The target is bacterial 50S ribosomal protein L15, a component of the large ribosomal subunit. The binder is a nanobody (VHH) directed at a mostly helical patch of its surface.

Target sequence: MPLQRRVPKRGFHNPCRKSAAVVNLGQLEIFASGSEVTPETLKKHGLVRGKEERVKILGDGSLSKPLTVKAHGFSLKAKEKIEALGGKAELVIPHA

Starting nanobody: QVQLVESGGGSVQAGGSLRLSCAASGVTDGLISMGWFRQAPGKQREFVAAIFIDDGEPYYADSVKGRFTITRDNAKNTMYLQMDSLKPEDTAVYYCNALILLSRDKLETYWGQGTQVTVSS

The site comprises target residues E29, L76, K77, K79, E80, K81, E83, A84 and L85 in helices, and S62, L63, S64 and G86 in loops. Numbering is sequential along each chain and follows no antibody scheme. All structures and effects on binding described here are computed estimates, and none has been measured. Each variant is compared with the working design, meaning the best one so far.

## Variant 1: S33T

Binder S33, in CDR1, only grazes target A84. Replacing it with threonine is disfavored by the calculation. The variant has no reliable modelled placement, so its contacts are unknown; possibly there is too little room for an added methyl group.

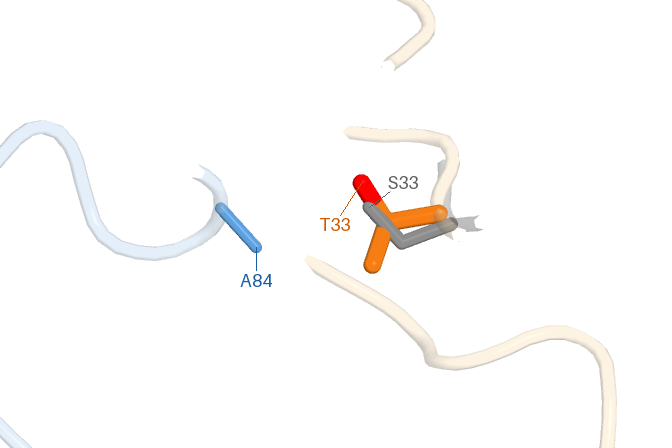
S33T beside target A84, with the old side chain in gray, the new one in orange and target residues in blue. The close-ups each come from a single predicted structure, whose polar contacts are dashed; the text goes by what most predictions agree on, which may be fewer bonds.

## Variant 2: S33K+Y59D

Lysine replaces binder S33, near target A84, and aspartate replaces CDR2 residue Y59, which rests against target L85. Predicted binding is reduced, and no dependable complex emerges. Charges beside these nonpolar residues may be costly, but the effects of the replacements cannot be separated.

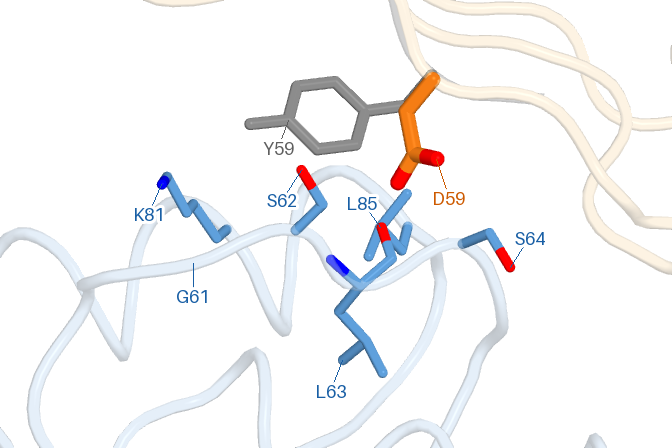
Y59D, overlaid on the earlier design's pose, with target S62, S64, K81 and L85.

## Variant 3: T109H

Histidine replaces binder T109, a CDR3 residue with no lasting target contact. Predicted binding is greatly improved, and this variant becomes the working design. H109 hydrogen-bonds to the backbone and side chain of target E83, suggesting that the longer polar residue spans a gap that threonine cannot.

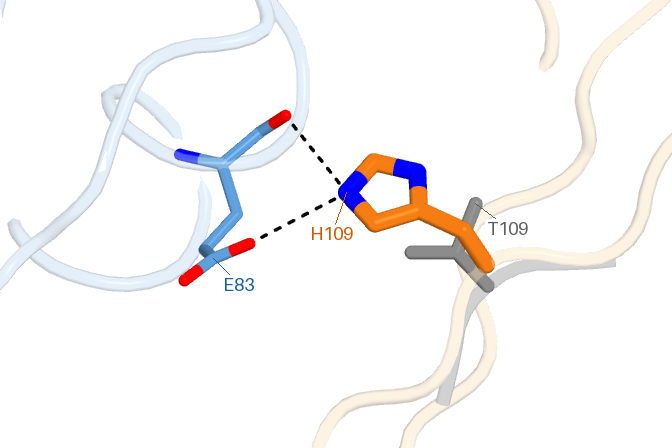
T109H with target E83.

## Variant 4: R104E

This replacement reverses the charge of binder R104, in CDR3, which only brushes target L76. Predicted binding is essentially unchanged, and R104 stays. Glutamate makes the same marginal contact, so this side chain probably contributes little.

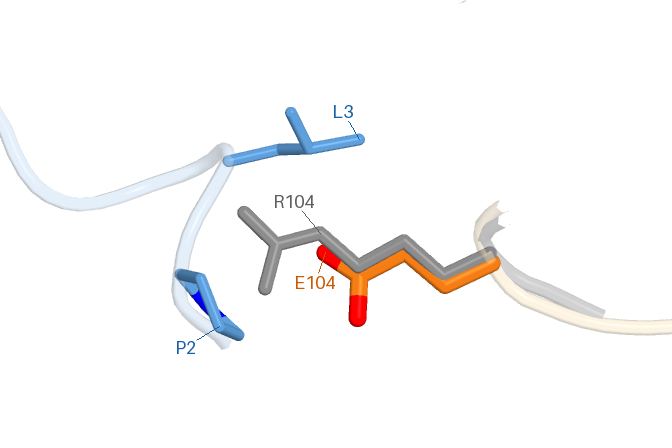
R104E with target P2 and L3, the old binder overlaid on the new pose.

## Variant 5: F52L+L101F

Binder F52, in CDR2, lies against target E80, K81 and A84, while L101, in CDR3, contacts target L76. The paired replacement is predicted to be harmful. L52 retains only K81, F101 still meets L76, and binder L99 loses target E80. Thinner packing on the helix or the added bulk at 101 could be responsible.

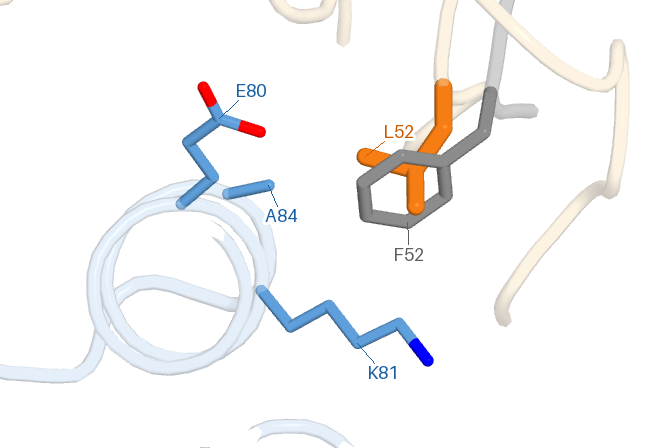
F52L with target E80, K81 and A84.

## Variant 6: D54F

Phenylalanine replaces binder D54, the CDR2 residue that forms a salt bridge with target K77. The calculation strongly disfavors this variant. F54 finds no stable partner, so the likely cost is a lost charge pair combined with a large nonpolar ring stranded in polar surroundings.

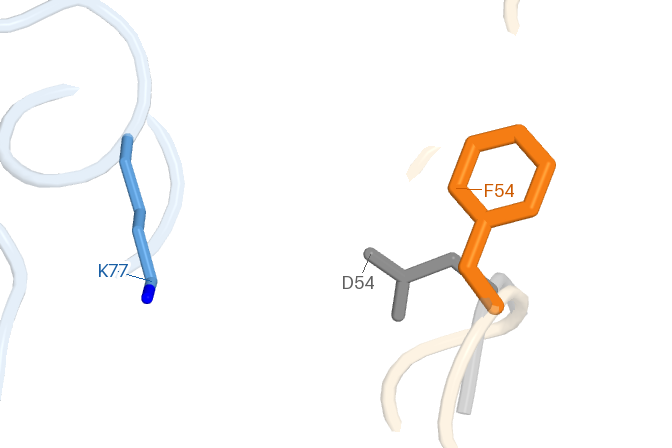
D54F with target K77.

## Variant 7: S33Q

Binder S33, in faint contact with target A84, becomes the longer but still neutral glutamine. Predicted binding is sharply reduced, and the nanobody cannot be placed with confidence. As with threonine, crowding is a plausible cause.

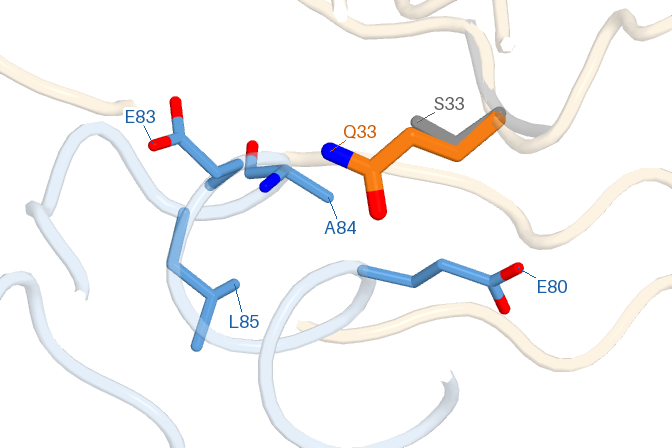
S33Q, overlaid on the earlier design's pose, with target E80, E83, A84 and L85.

## Variant 8: L99F

Binder L99, in CDR3, sits against target E80, E83 and A84. Phenylalanine here is disfavored by the calculation. The ring keeps these partners and binder H109 gains contact with A84, but binder F52 and L107 lose E80, and L101 loses target L76. The larger side chain appears to disturb its neighbors' packing.

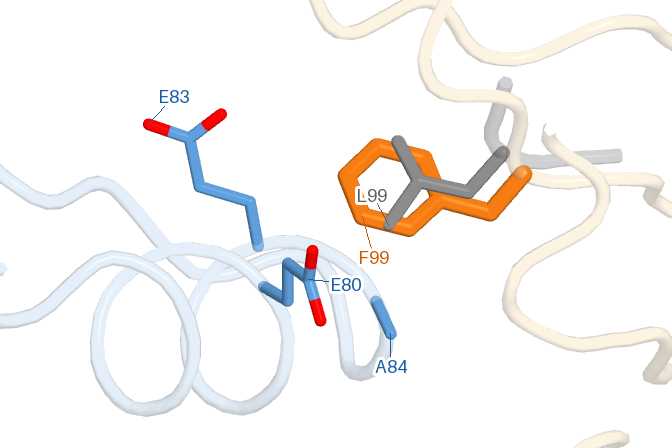
L99F with target E80, E83 and A84.

## Variant 9: F52I+D54S

These CDR2 replacements remove the ring that covers target E80, K81 and A84 and the carboxylate that pairs with target K77. Together they are predicted to be harmless but bring no gain, so neither is kept. I52 contacts only A84, S54 has no steady partner, and binder L99 loses E80. The contacts do not explain this tolerance, which suggests that the D54F penalty involves more than the missing salt bridge.

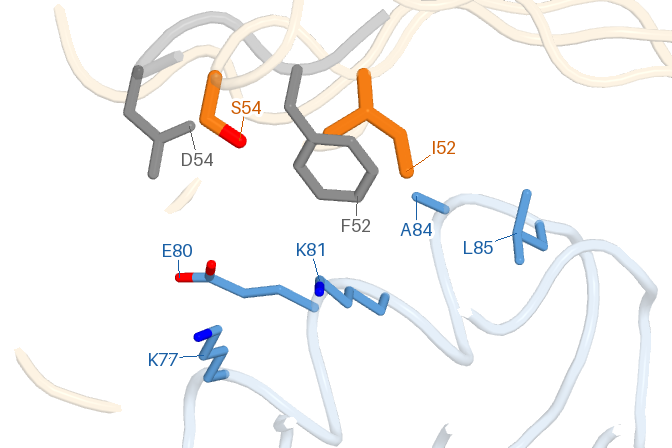
F52I+D54S with target K77, E80, K81, A84 and L85.

## Variant 10: Y59G

In the working design, binder Y59 leans on target S62; glycine removes its side chain altogether. Predicted binding is about the same, and tyrosine is retained. G59 makes no persistent contact and binder F52 loses target E80, so the tyrosine ring seems dispensable.

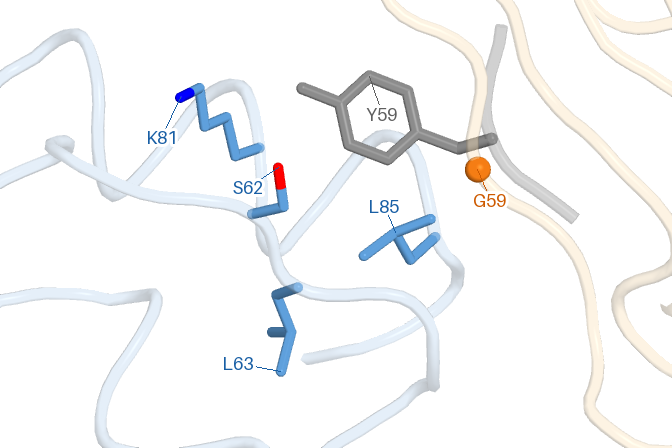
Y59G with target S62, L63, K81 and L85.

## Variant 11: I32M

Methionine replaces binder I32, a CDR1 residue packed against target E80. The replacement is predicted to be harmful. M32 still meets E80, so the contacts give no explanation, although the stiffer, branched isoleucine may hold the local shape better.

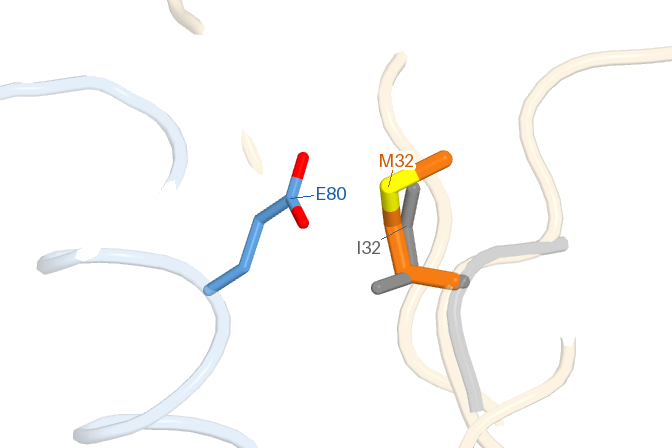
I32M with target E80.

## Variant 12: I32L+L107I

Binder I32 contacts target E80, and CDR3 residue L107 lies across target K79, E80 and E83. Exchanging each for its isomer reduces predicted binding. L32 keeps E80, while I107 keeps K79 and E80 but loses E83. Side-chain branching probably matters at one or both positions.

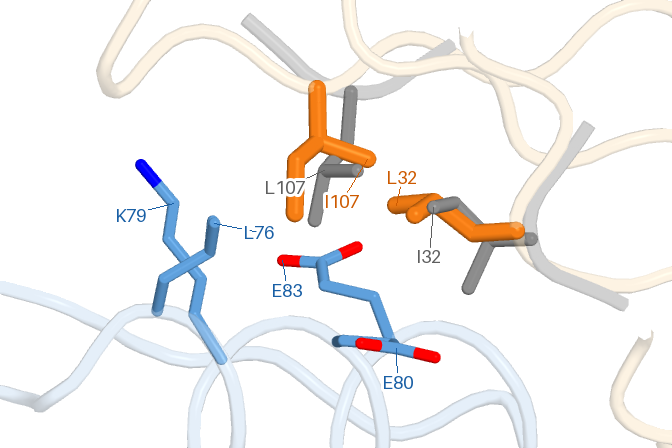
I32L+L107I with target L76, K79, E80 and E83.

## Variant 13: L107R

Arginine replaces binder L107, which rests on target K79, E80 and E83. The variant is strongly favored by the calculation and becomes the working design, retaining H109.

R107 packs against K79 and E83 and forms a salt bridge with E83, which plausibly outweighs repulsion from the nearby K79. Elsewhere, binder F47 reaches target S64, binder Y59 hydrogen-bonds to target K81, and binder D54 comes close to the like-charged target E80. Binder L99 loses E80, L101 loses target L76, and H109 gives up its bond to the E83 side chain.

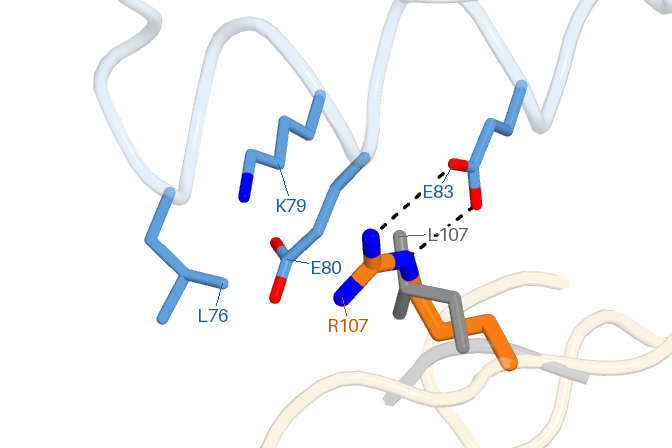
L107R with target L76, K79, E80 and E83.

## Variant 14: L99K

Binder L99, now against target E83 and A84, becomes lysine. This is predicted to be very harmful, and no trustworthy binding arrangement results. Despite the glutamates nearby, the position probably needs a snug nonpolar side chain and may be too enclosed for a charge.

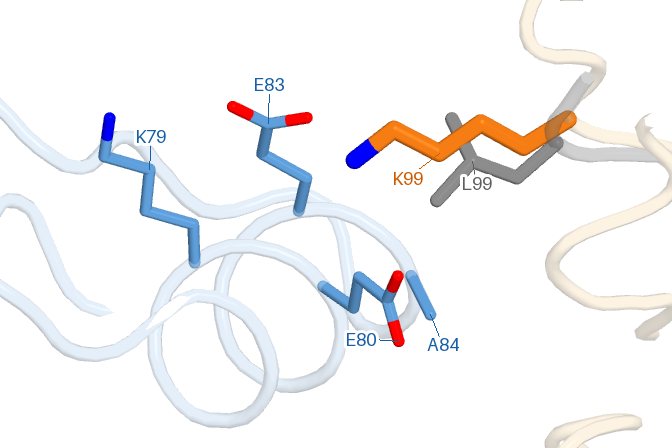
L99K, overlaid on the earlier design's pose, with target K79, E80, E83 and A84.

## Variant 15: D55G+Y59L

In CDR2, binder D55 skims target K77, while Y59 contacts target S62 and K81 and hydrogen-bonds to the latter. Predicted binding is improved, and both replacements enter the working design. G55 remains marginal to K77, L59 packs against S62, K81 and target L85, and binder F47 loses target S64. Leucine may suit the nonpolar surface at L85, and glycine may relax the loop, but neither effect is isolated.

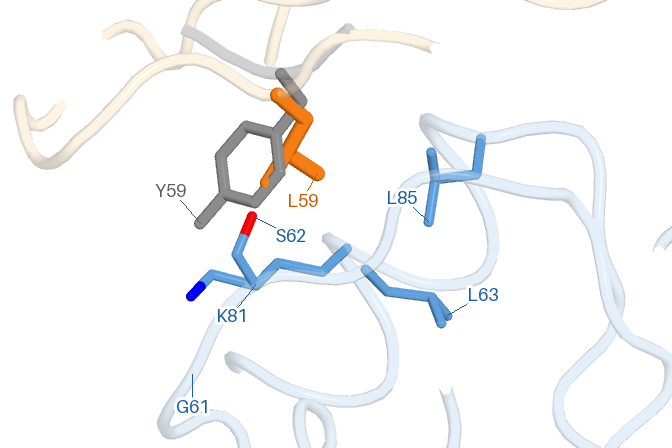
Y59L with target G61, S62, L63, K81 and L85.

## Variant 16: S33N

Asparagine replaces binder S33, which still only grazes target A84. The calculation disfavors the change. N33 lightly touches target E80 and A84, while binder L99 loses A84. Every replacement tried here is larger than serine, consistent with limited space.

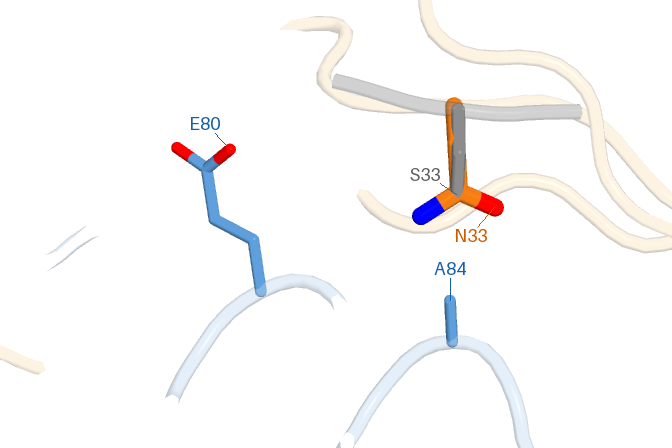
S33N with target E80 and A84.

## Variant 17: F52R

Arginine replaces binder F52, whose ring lies over target E80, K81 and A84. Predicted binding is greatly reduced. R52 packs against E80 and forms a salt bridge with it, but leaves K81 and A84. The bridges from binder D54 to target K77 and from binder D105 to target K79 also disappear, so the new charge pair apparently costs more than it supplies.

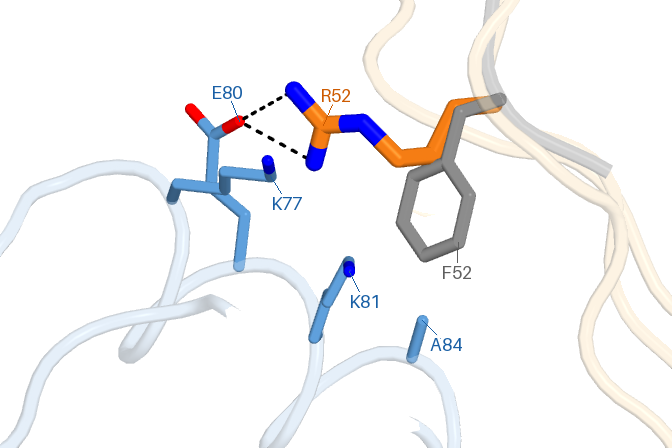
F52R with target K77, E80, K81 and A84.

## The resulting design and the target's preferences

The best design is variant 15, which carries D55G+Y59L+L107R+T109H. Its predicted binding is greatly improved over the start, and its interface is modelled with confidence.

Final nanobody: QVQLVESGGGSVQAGGSLRLSCAASGVTDGLISMGWFRQAPGKQREFVAAIFIDGGEPLYADSVKGRFTITRDNAKNTMYLQMDSLKPEDTAVYYCNALILLSRDKREHYWGQGTQVTVSS

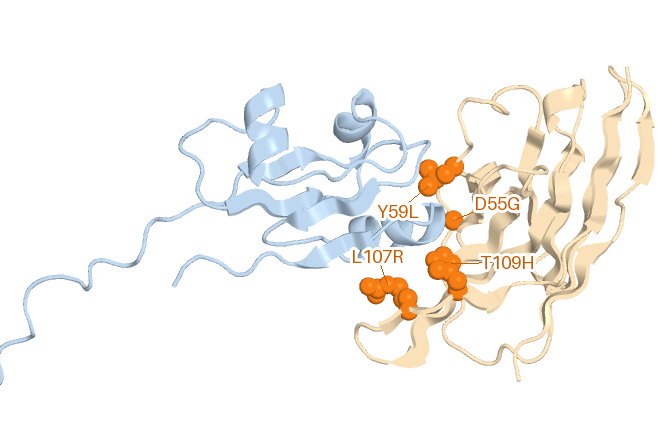
The whole final complex, with the target in pale blue, the binder in pale orange and side chains that differ from the start as orange spheres.

The predictions favor a binder that covers the target helix with nonpolar side chains and engages target E83 with polar ones. The clearest gains come from arginine at binder position 107, which forms a salt bridge with E83, and histidine at 109, which hydrogen-bonds to its backbone.

Binder I32, F52 and L99 supply the packing over target E80, K81, E83 and A84, while framework F37 and F47 cover target L85. Leucine at binder position 59 extends this patch and is favored in combination with glycine at 55. Around it, binder D54 and D105 pair with target K77 and K79, and binder D62 hydrogen-bonds to target S64, although it lies near the like-charged target E29.

The predictions favor keeping the binder's small serine at 33 and its isoleucine at 32. They argue against phenylalanine at 54 or 99, and against positive charge at 52 or 99, even with target glutamates within reach.